The target was a phage associated protein from Pseudomonadota, possibly a single domain of the full protein.

Target sequence: MQVLLGEDFKRALKNYPKEDRRKIAEFIAHVQQNGLSGLPGRNKSSDNVPADDPQWLEKVRFAQRHNLWHYHIGIPKYNGGRYGDLTSAYILHYTLCDGFIKIIGFDRHPPFILPDIPK

The binder was an antibody Fv, starting from: VH: QITLKESGPTLVKPTQTLTLTCTFSGFSLDDFDLTVSWIRQPPGKALEWLASINFLGGNTNNPSLKSRLTVTKDTSKNQVVLTMTNMDPVDTATYYCARVYKTEEAIGVLDVWGQGTLVTVSS VL: DIQMTQSPSSLSTSVGDRVTITCRASQGISYYLAWYQQKPGKAPKLLIYAASKLQSGVASRFSGSGSGTDFTFTISSLQPEDVATYFCQQYRTTPSTFGQGTKLEIK

Folding the sequences together gives this model.
Amino acid sequence: MQVLLGEDFKRALKNYPKEDRRKIAEFIAHVQQNGLSGLPGRNKSSDNVPADDPQWLEKVRFAQRHNLWHYHIGIPKYNGGRYGDLTSAYILHYTLCDGFIKIIGFDRHPPFILPDIPK
Amino acid sequence: QITLKESGPTLVKPTQTLTLTCTFSGFSLDDFDLTVSWIRQPPGKALEWLASINFLGGNTNNPSLKSRLTVTKDTSKNQVVLTMTNMDPVDTATYYCARVYKTEEAIGVLDVWGQGTLVTVSS
Amino acid sequence: DIQMTQSPSSLSTSVGDRVTITCRASQGISYYLAWYQQKPGKAPKLLIYAASKLQSGVASRFSGSGSGTDFTFTISSLQPEDVATYFCQQYRTTPSTFGQGTKLEIK
């Protein structure tokens, strides 16, 4: 599976610590090699918005329109769970396309905040 | 203008380790968009993708050769290095390095190629 | 792995003729198909990507079509400089794979 980087994400990547960039590189290589199978972290559609979110419907529609997903990248570390559902303080936001993903954001989770979709 | 050039030995004995270097000009390996692939072509046969290294240093490998391949980069020298262990006469081929294209429609296409280097594996 | 079956394996034709080469993928690859030209002793040159999109600097007599599993490469009017081997590549899944090639000659 191919991996693209959104332009805003590429620019932000310069400012990330080397250790975080290394983990992002390993994720990119894993997806290129294996697709989305065999990832240790939780990987979910971002249409799974908390029921008490005041913008629930708007966020669900946005996530579904853009096929928006988020992945727990293990930054700074994995905090527990079982393999395939491990959680971490930081996540990657990406869009799932036919034959590729496009990484568009890197944020703390919580809170549940959807990224802008770059051009 | 990006150019790529392969360098290394042209004759290798069976069981030896091959080390090939791809040197770039007109581009920095620190650039966020550079991904490099290694491809080989045995005489009269199809091209075979070997491995790639992304701009962050992450590696992908052809599963049929995974245990034999290591790809590293040296950004200070603008170089990518392929190491291939336990060479055999069937590994005789022209070896190329190439740049991977970075548009949504063309991600994975090889748009700039080196001239290639023939490596013969023989006693 | 996705196998690429290319046809014909060789072709001999005249200057000015229309040339057609096909590739079939063993699985669906959408439009993730490229065509390369390789002259003897030279590296491959990218001609077409995304099944049908012409690479910058490539002559307009070259074209491609298809999606899914069946793809066609066409030279509308063969020129002497087009003598080469032509390869398709799928780049949807790892490992990326190539057709065996079509050797094109002039009668």

The site combined a helical face (including K10, L13, K14, R21, A25 and Q33), strand residues Q2 to L5, F100 and K102, and a loop carrying D98 and G99. Target residues have no prefix, heavy- and light-chain residues carry H: and L:, and numbering is sequential along each chain. All structures, and whether each change helped or hurt binding, were computed predictions that no experiment checked.

## Step 1: H:F32H and H:G108A

In the starting design, H:F32 of CDR-H1 lay against K10 and K14, while H:G108 of CDR-H3 grazed Q2. The two mutations were predicted to destabilize the complex and were discarded. Histidine only brushed K10, alanine added no firm contact, and H:I107 lost V3. Poorer packing against the helix probably contributed.

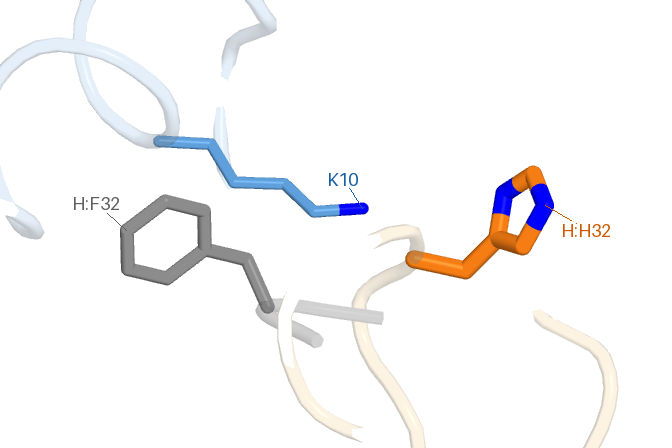
H:F32H near K10, with the old binder laid onto the new pose (old side chain gray, new one orange, target residues blue). Throughout, dashed lines are the polar contacts of just the one model drawn; only those that persist from model to model count as bonds in the text.

## Step 2: L:Y32K and L:Y91Q

L:Y32 in CDR-L1 hydrogen-bonded to the D98 backbone and covered D98 and G99; L:Y91 in CDR-L3 just reached Q2. The predicted complex was less stable, so the starting design remained the current lead. Glutamine stayed marginal, and lysine only skimmed D98 and F100, suggesting that a flexible chain could not replace the ring's hold on the loop.

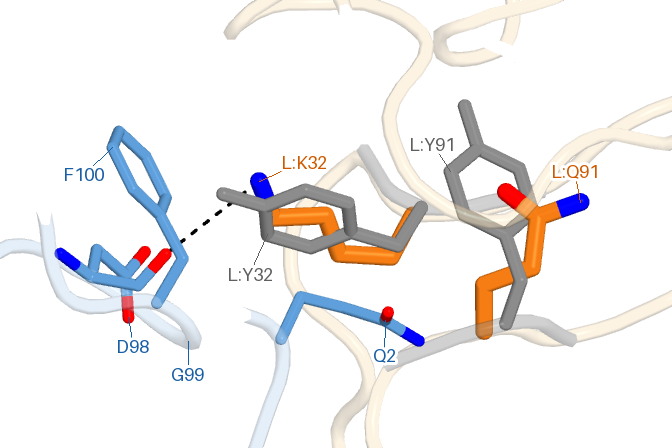
L:Y32K and L:Y91Q with Q2, D98, G99 and F100.

## Step 3: H:G58A and L:Y32H

H:G58 in CDR-H2 made faint contact with A25 and A29, and L:Y32 held the D98 loop. This pair was predicted to stabilize the complex and became the current lead. The new methyl group rested on A25, histidine kept the backbone hydrogen bond and packing at D98, and H:I107 gained F100. Alanine may have filled a small gap, although neither mutation was tested alone.

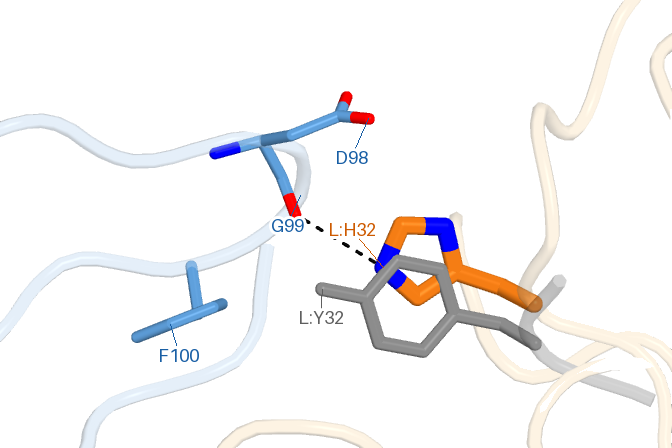
L:Y32H with D98, G99 and F100.

## Step 4: L:H32R

L:H32 sat against D98 and bonded to its backbone. Arginine was predicted to destabilize the complex strongly and was not kept. It preserved the hydrogen bond but leaned on F100, while L:Y91 lost a backbone hydrogen bond to Q2 and L:T94 lost its packing against Q33. The longer side chain may have displaced neighboring light-chain contacts.

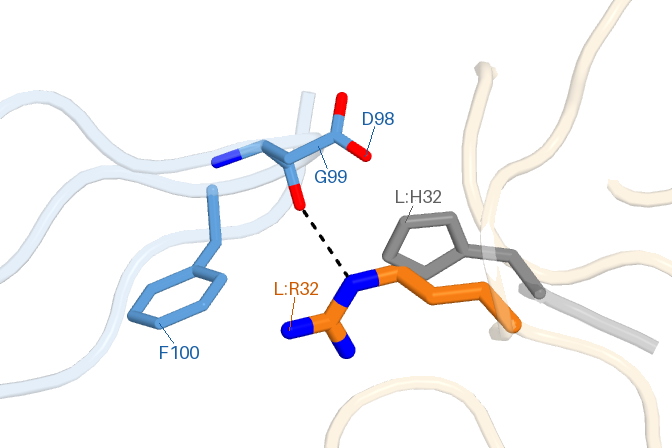
L:H32R with D98, G99 and F100.

## Step 5: H:F55Y and H:I107H

H:F55 in CDR-H2 contacted L5 and L13, and H:I107 in CDR-H3 lay across Q2, V3, L4 and F100. Predicted stability fell, and the current lead stood. Tyrosine lost L13, histidine lost V3, and the light chain loosened at D98 and Q2. Although H:A58 gained I28 and A29, H:D33 came close to the like-charged E7. Lost packing and repulsion plausibly outweighed the gains.

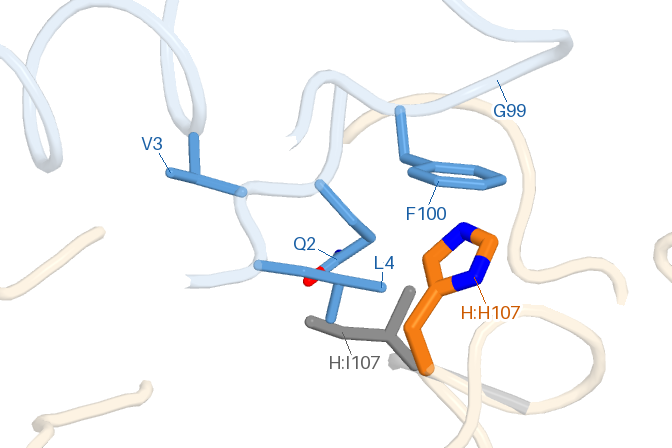
H:I107H with Q2, V3, L4 and F100.

## Step 6: H:E104Y, L:S30H and L:Y91D

H:E104 in CDR-H3 formed a salt bridge with K102 and rested on L4 and F100. L:S30 hydrogen-bonded to D98, and the L:Y91 backbone to Q2. A large destabilization was predicted, and all three mutations were dropped. The variant could not be placed reliably on the target, so its contacts were unknown. Removing the salt bridge or crowding D98 could have been responsible.

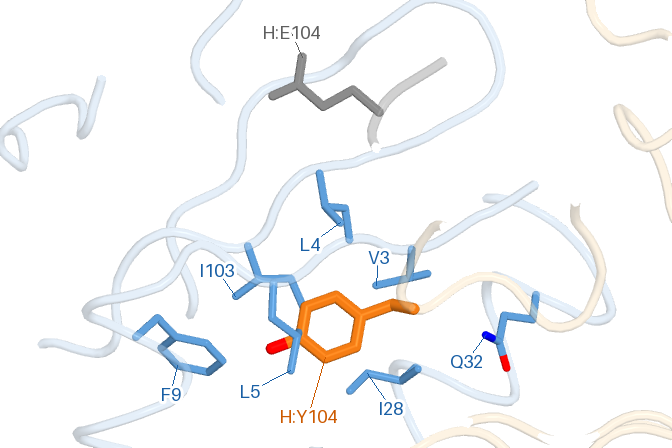
H:E104Y laid onto the earlier design's pose, with V3, L4, L5, F9, I28, Q32 and I103.

## Step 7: H:F55M, H:I107L and L:R92Y

H:F55 touched L5 and L13, H:I107 spanned Q2 to L4 and F100, and L:R92 in CDR-L3 formed a salt bridge with D98. Together the mutations were predicted to stabilize the complex, and they were carried forward. Tyrosine hydrogen-bonded to D98 and covered G99, whereas leucine lost V3, methionine had no persistent contact, and L:H32 stopped packing against D98. In CDR-H1, H:D31 gained a salt bridge with K10, and H:F32 reached L13 and R21. Removing the H:F55 ring may have let that loop settle onto the helices, but the contributions could not be separated.

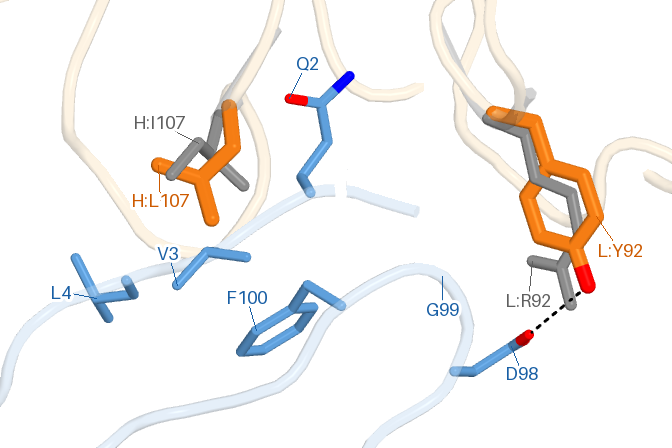
H:I107L and L:R92Y with Q2, V3, L4, D98, G99 and F100.

## Step 8: H:E104S and L:S30H

H:E104 still paired with K102 beside L4 and F100, and L:S30 still bonded to D98. Replacing both was predicted to destabilize the complex severely, leaving the current lead in place. No dependable binding pose emerged. As in step 6, the glutamate was lost together with the serine, so either or both could have mattered.

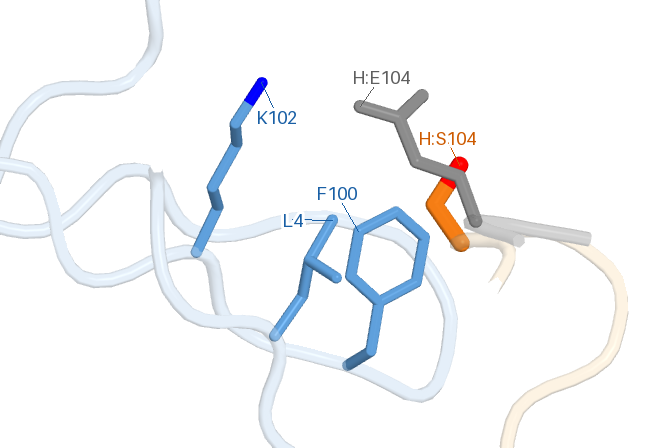
H:E104S laid onto the earlier design's pose, with L4, F100 and K102.

## Step 9: H:D30Y, H:F32E and H:L56W

H:D30 in CDR-H1 made a salt bridge with K14, H:F32 lay on L13, K14 and R21, and H:L56 in CDR-H2 met R21 and A25. The complex was predicted to be far less stable, and the variant was set aside. Its orientation was uncertain. A lost charge pair, a carboxylate on nonpolar surface and the bulk of tryptophan were all possible causes.

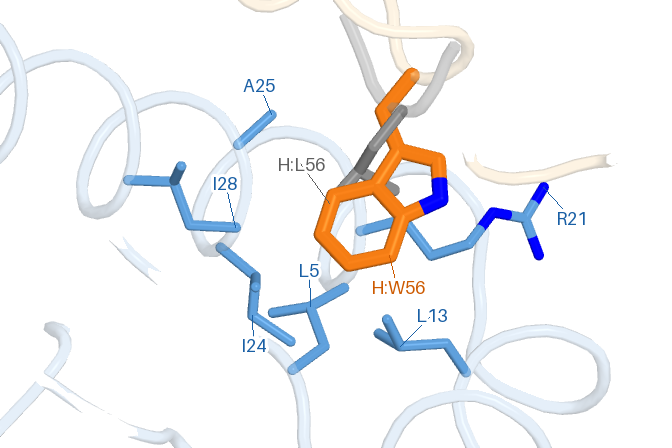
H:L56W laid onto the earlier design's pose, with L13, R21, I24 and A25.

## Step 10: L:H32A

L:H32 now contacted the target through its hydrogen bond to the D98 backbone. Truncation to alanine was predicted to destabilize the complex greatly, so histidine stayed. The variant had no well-defined pose. A methyl group can neither hydrogen-bond nor fill the space of a ring, which suggested that histidine helped seat the light chain.

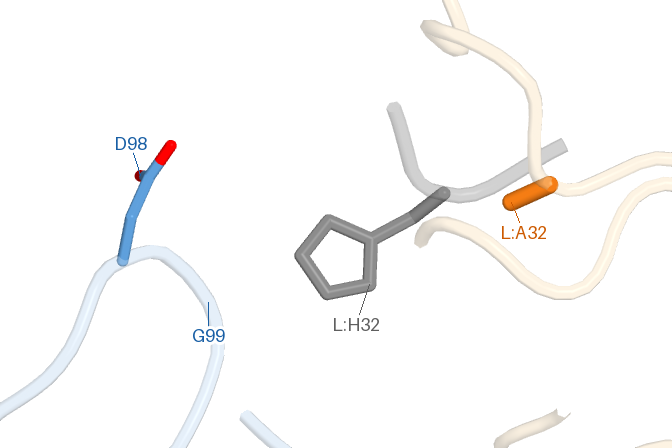
L:H32A with D98 and G99.

## Step 11: H:D30T and H:L107F

H:D30 lay against K14 and paired with its charge, while H:L107 contacted Q2, L4 and F100. These mutations brought a steep drop in predicted stability and were rejected. Threonine made no lasting contact, phenylalanine exchanged F100 for V3, and L:Y92 gained packing against D98. Loss of the K14 salt bridge was a likely cause, though the larger ring may also have contributed.

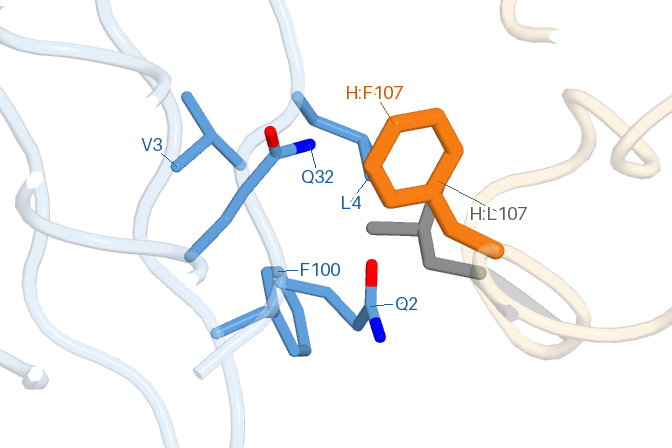
H:L107F with Q2, V3, L4, Q32 and F100.

## Step 12: H:N61H, H:L107I and L:H32I

H:N61 in CDR-H2 bonded to Q33 through its own backbone, H:L107 touched Q2, L4 and F100, and L:H32 bonded to the D98 backbone. The combination was predicted to destabilize the complex and was not adopted. The Q33 bond survived, but H:I107 lost L4 and L:I32 only grazed D98. H:F32 gained K10, while H:D31 lost its salt bridge, H:D33 lost L5 and H:L56 lost R21. Isoleucine's inability to hydrogen-bond to the loop probably explained part of the result.

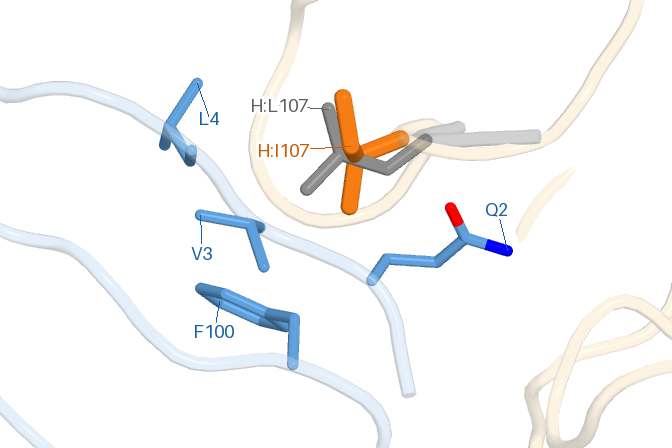
H:L107I with Q2, V3, L4 and F100.

## Step 13: H:L107R and L:Y91M

H:L107 rested on Q2, L4 and F100, and the L:Y91 backbone bonded to Q2. Predicted stability was essentially unchanged, and the current lead was retained. Both new residues reproduced the old contacts, presumably because arginine has an aliphatic stem and a backbone bond needs no particular side chain. Gains elsewhere, including a hydrogen bond from H:K102 to Q32, may have offset a lost salt bridge between H:D33 and K10.

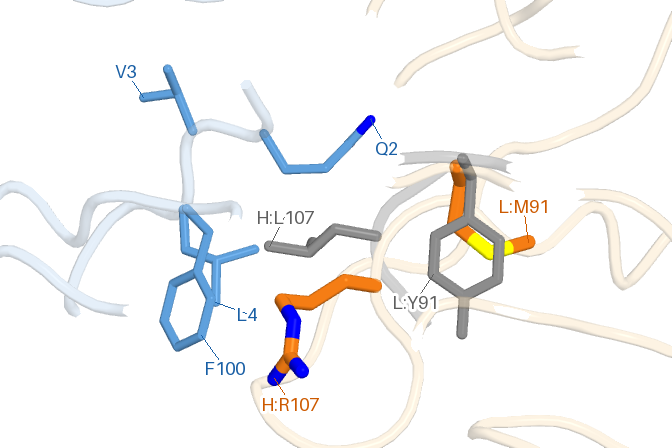
H:L107R and L:Y91M with Q2, V3, L4 and F100.

## Step 14: H:L107S

The same leucine, lying on Q2, L4 and F100, was next replaced alone. Serine was predicted to stabilize the complex, and the variant became the current lead. It kept Q2 and L4 but released F100. Nearby, H:K102 gained a hydrogen bond to the V3 backbone and packing against L4. L:Y92 closed onto D98, while H:D33 lost its salt bridge with K10. The smaller residue may have let CDR-H3 fit the strand more closely.

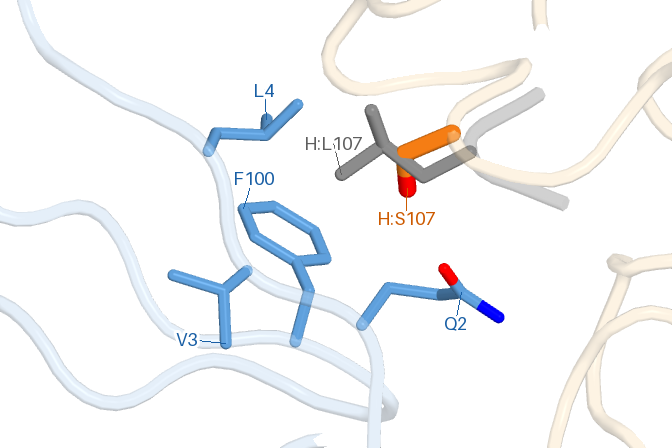
H:L107S with Q2, V3, L4 and F100.

## Step 15: H:F32D

H:F32 covered L13 and K14 on the helical face. Aspartate was predicted to destabilize the complex sharply and was discarded. It made only glancing contact with L5, L13 and K14, and H:D30 lost its salt bridge with K14. Consistent with steps 1 and 9, this position appeared to need a hydrophobic side chain despite the lysines nearby.

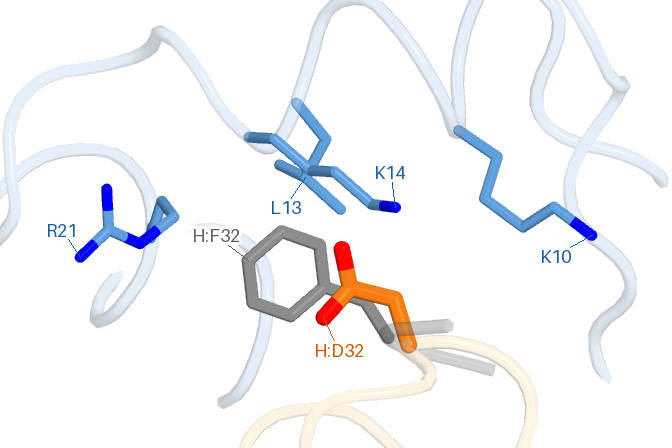
H:F32D with K10, L13, K14 and R21.

## Step 16: H:K102V

H:K102 in CDR-H3 bonded to the V3 backbone and lay along L4. With valine the predicted complex was much less stable, so lysine was kept. Valine scarcely reached V3, and the salt bridges of H:D30 and H:D31 disappeared as H:D33 traded L5 for K10. A short, nonpolar side chain could not supply the bond to the strand, whose loss may have shifted CDR-H1 as well.

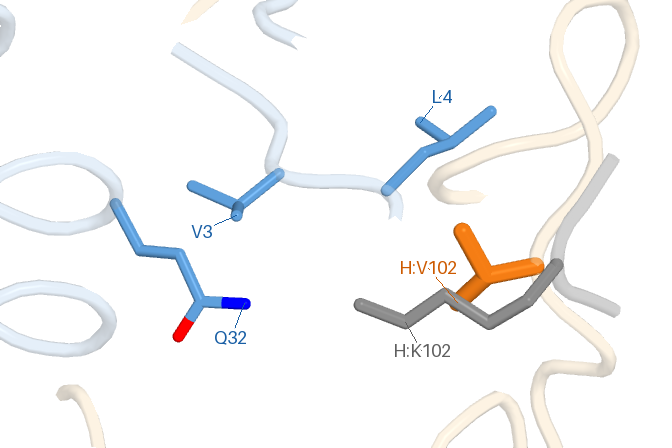
H:K102V with V3, L4 and Q32.

## Final design

The best design came from step 14 and differed from the start by H:F55M, H:G58A, H:I107S, L:Y32H and L:R92Y. Its complex was predicted to be far more stable than the starting one, and its interface was modelled with confidence.

Final sequence: VH: QITLKESGPTLVKPTQTLTLTCTFSGFSLDDFDLTVSWIRQPPGKALEWLASINMLGANTNNPSLKSRLTVTKDTSKNQVVLTMTNMDPVDTATYYCARVYKTEEASGVLDVWGQGTLVTVSS VL: DIQMTQSPSSLSTSVGDRVTITCRASQGISYHLAWYQQKPGKAPKLLIYAASKLQSGVASRFSGSGSGTDFTFTISSLQPEDVATYFCQQYYTTPSTFGQGTKLEIK

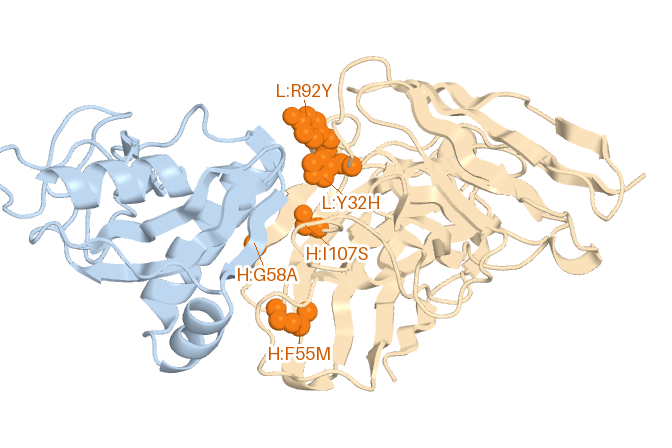
The final complex, with the target pale blue, the binder pale orange, and side chains that differ from the start as orange spheres.

## What the predictions favored

On the helical face, the predictions favored hydrophobic packing bordered by acidic residues. H:F32, H:L56 and the small H:A58 covered the surface around L13, A25 and A29, while H:D30 and H:D31 paired with K14 and K10. H:T60, H:N61 and L:T94 held the helix at Q32 and Q33.

Along the strands, they favored a long hydrogen-bond donor at H:K102 and a small residue at H:S107, where serine outperformed leucine. H:E104 paired with the target's K102, though its role was never isolated. At the D98 loop, the preferred set was L:S30, L:H32 and L:Y92, all capable of hydrogen bonding. L:H32 was not among the final design's steady contacts, yet every variant that replaced it was predicted to be less stable.

The clearest changes to avoid were an acid in place of H:F32, a short nonpolar residue in place of H:K102, and alanine or arginine in place of L:H32. Combinations that removed the carboxylate of H:D30 or H:E104 were also strongly disfavored.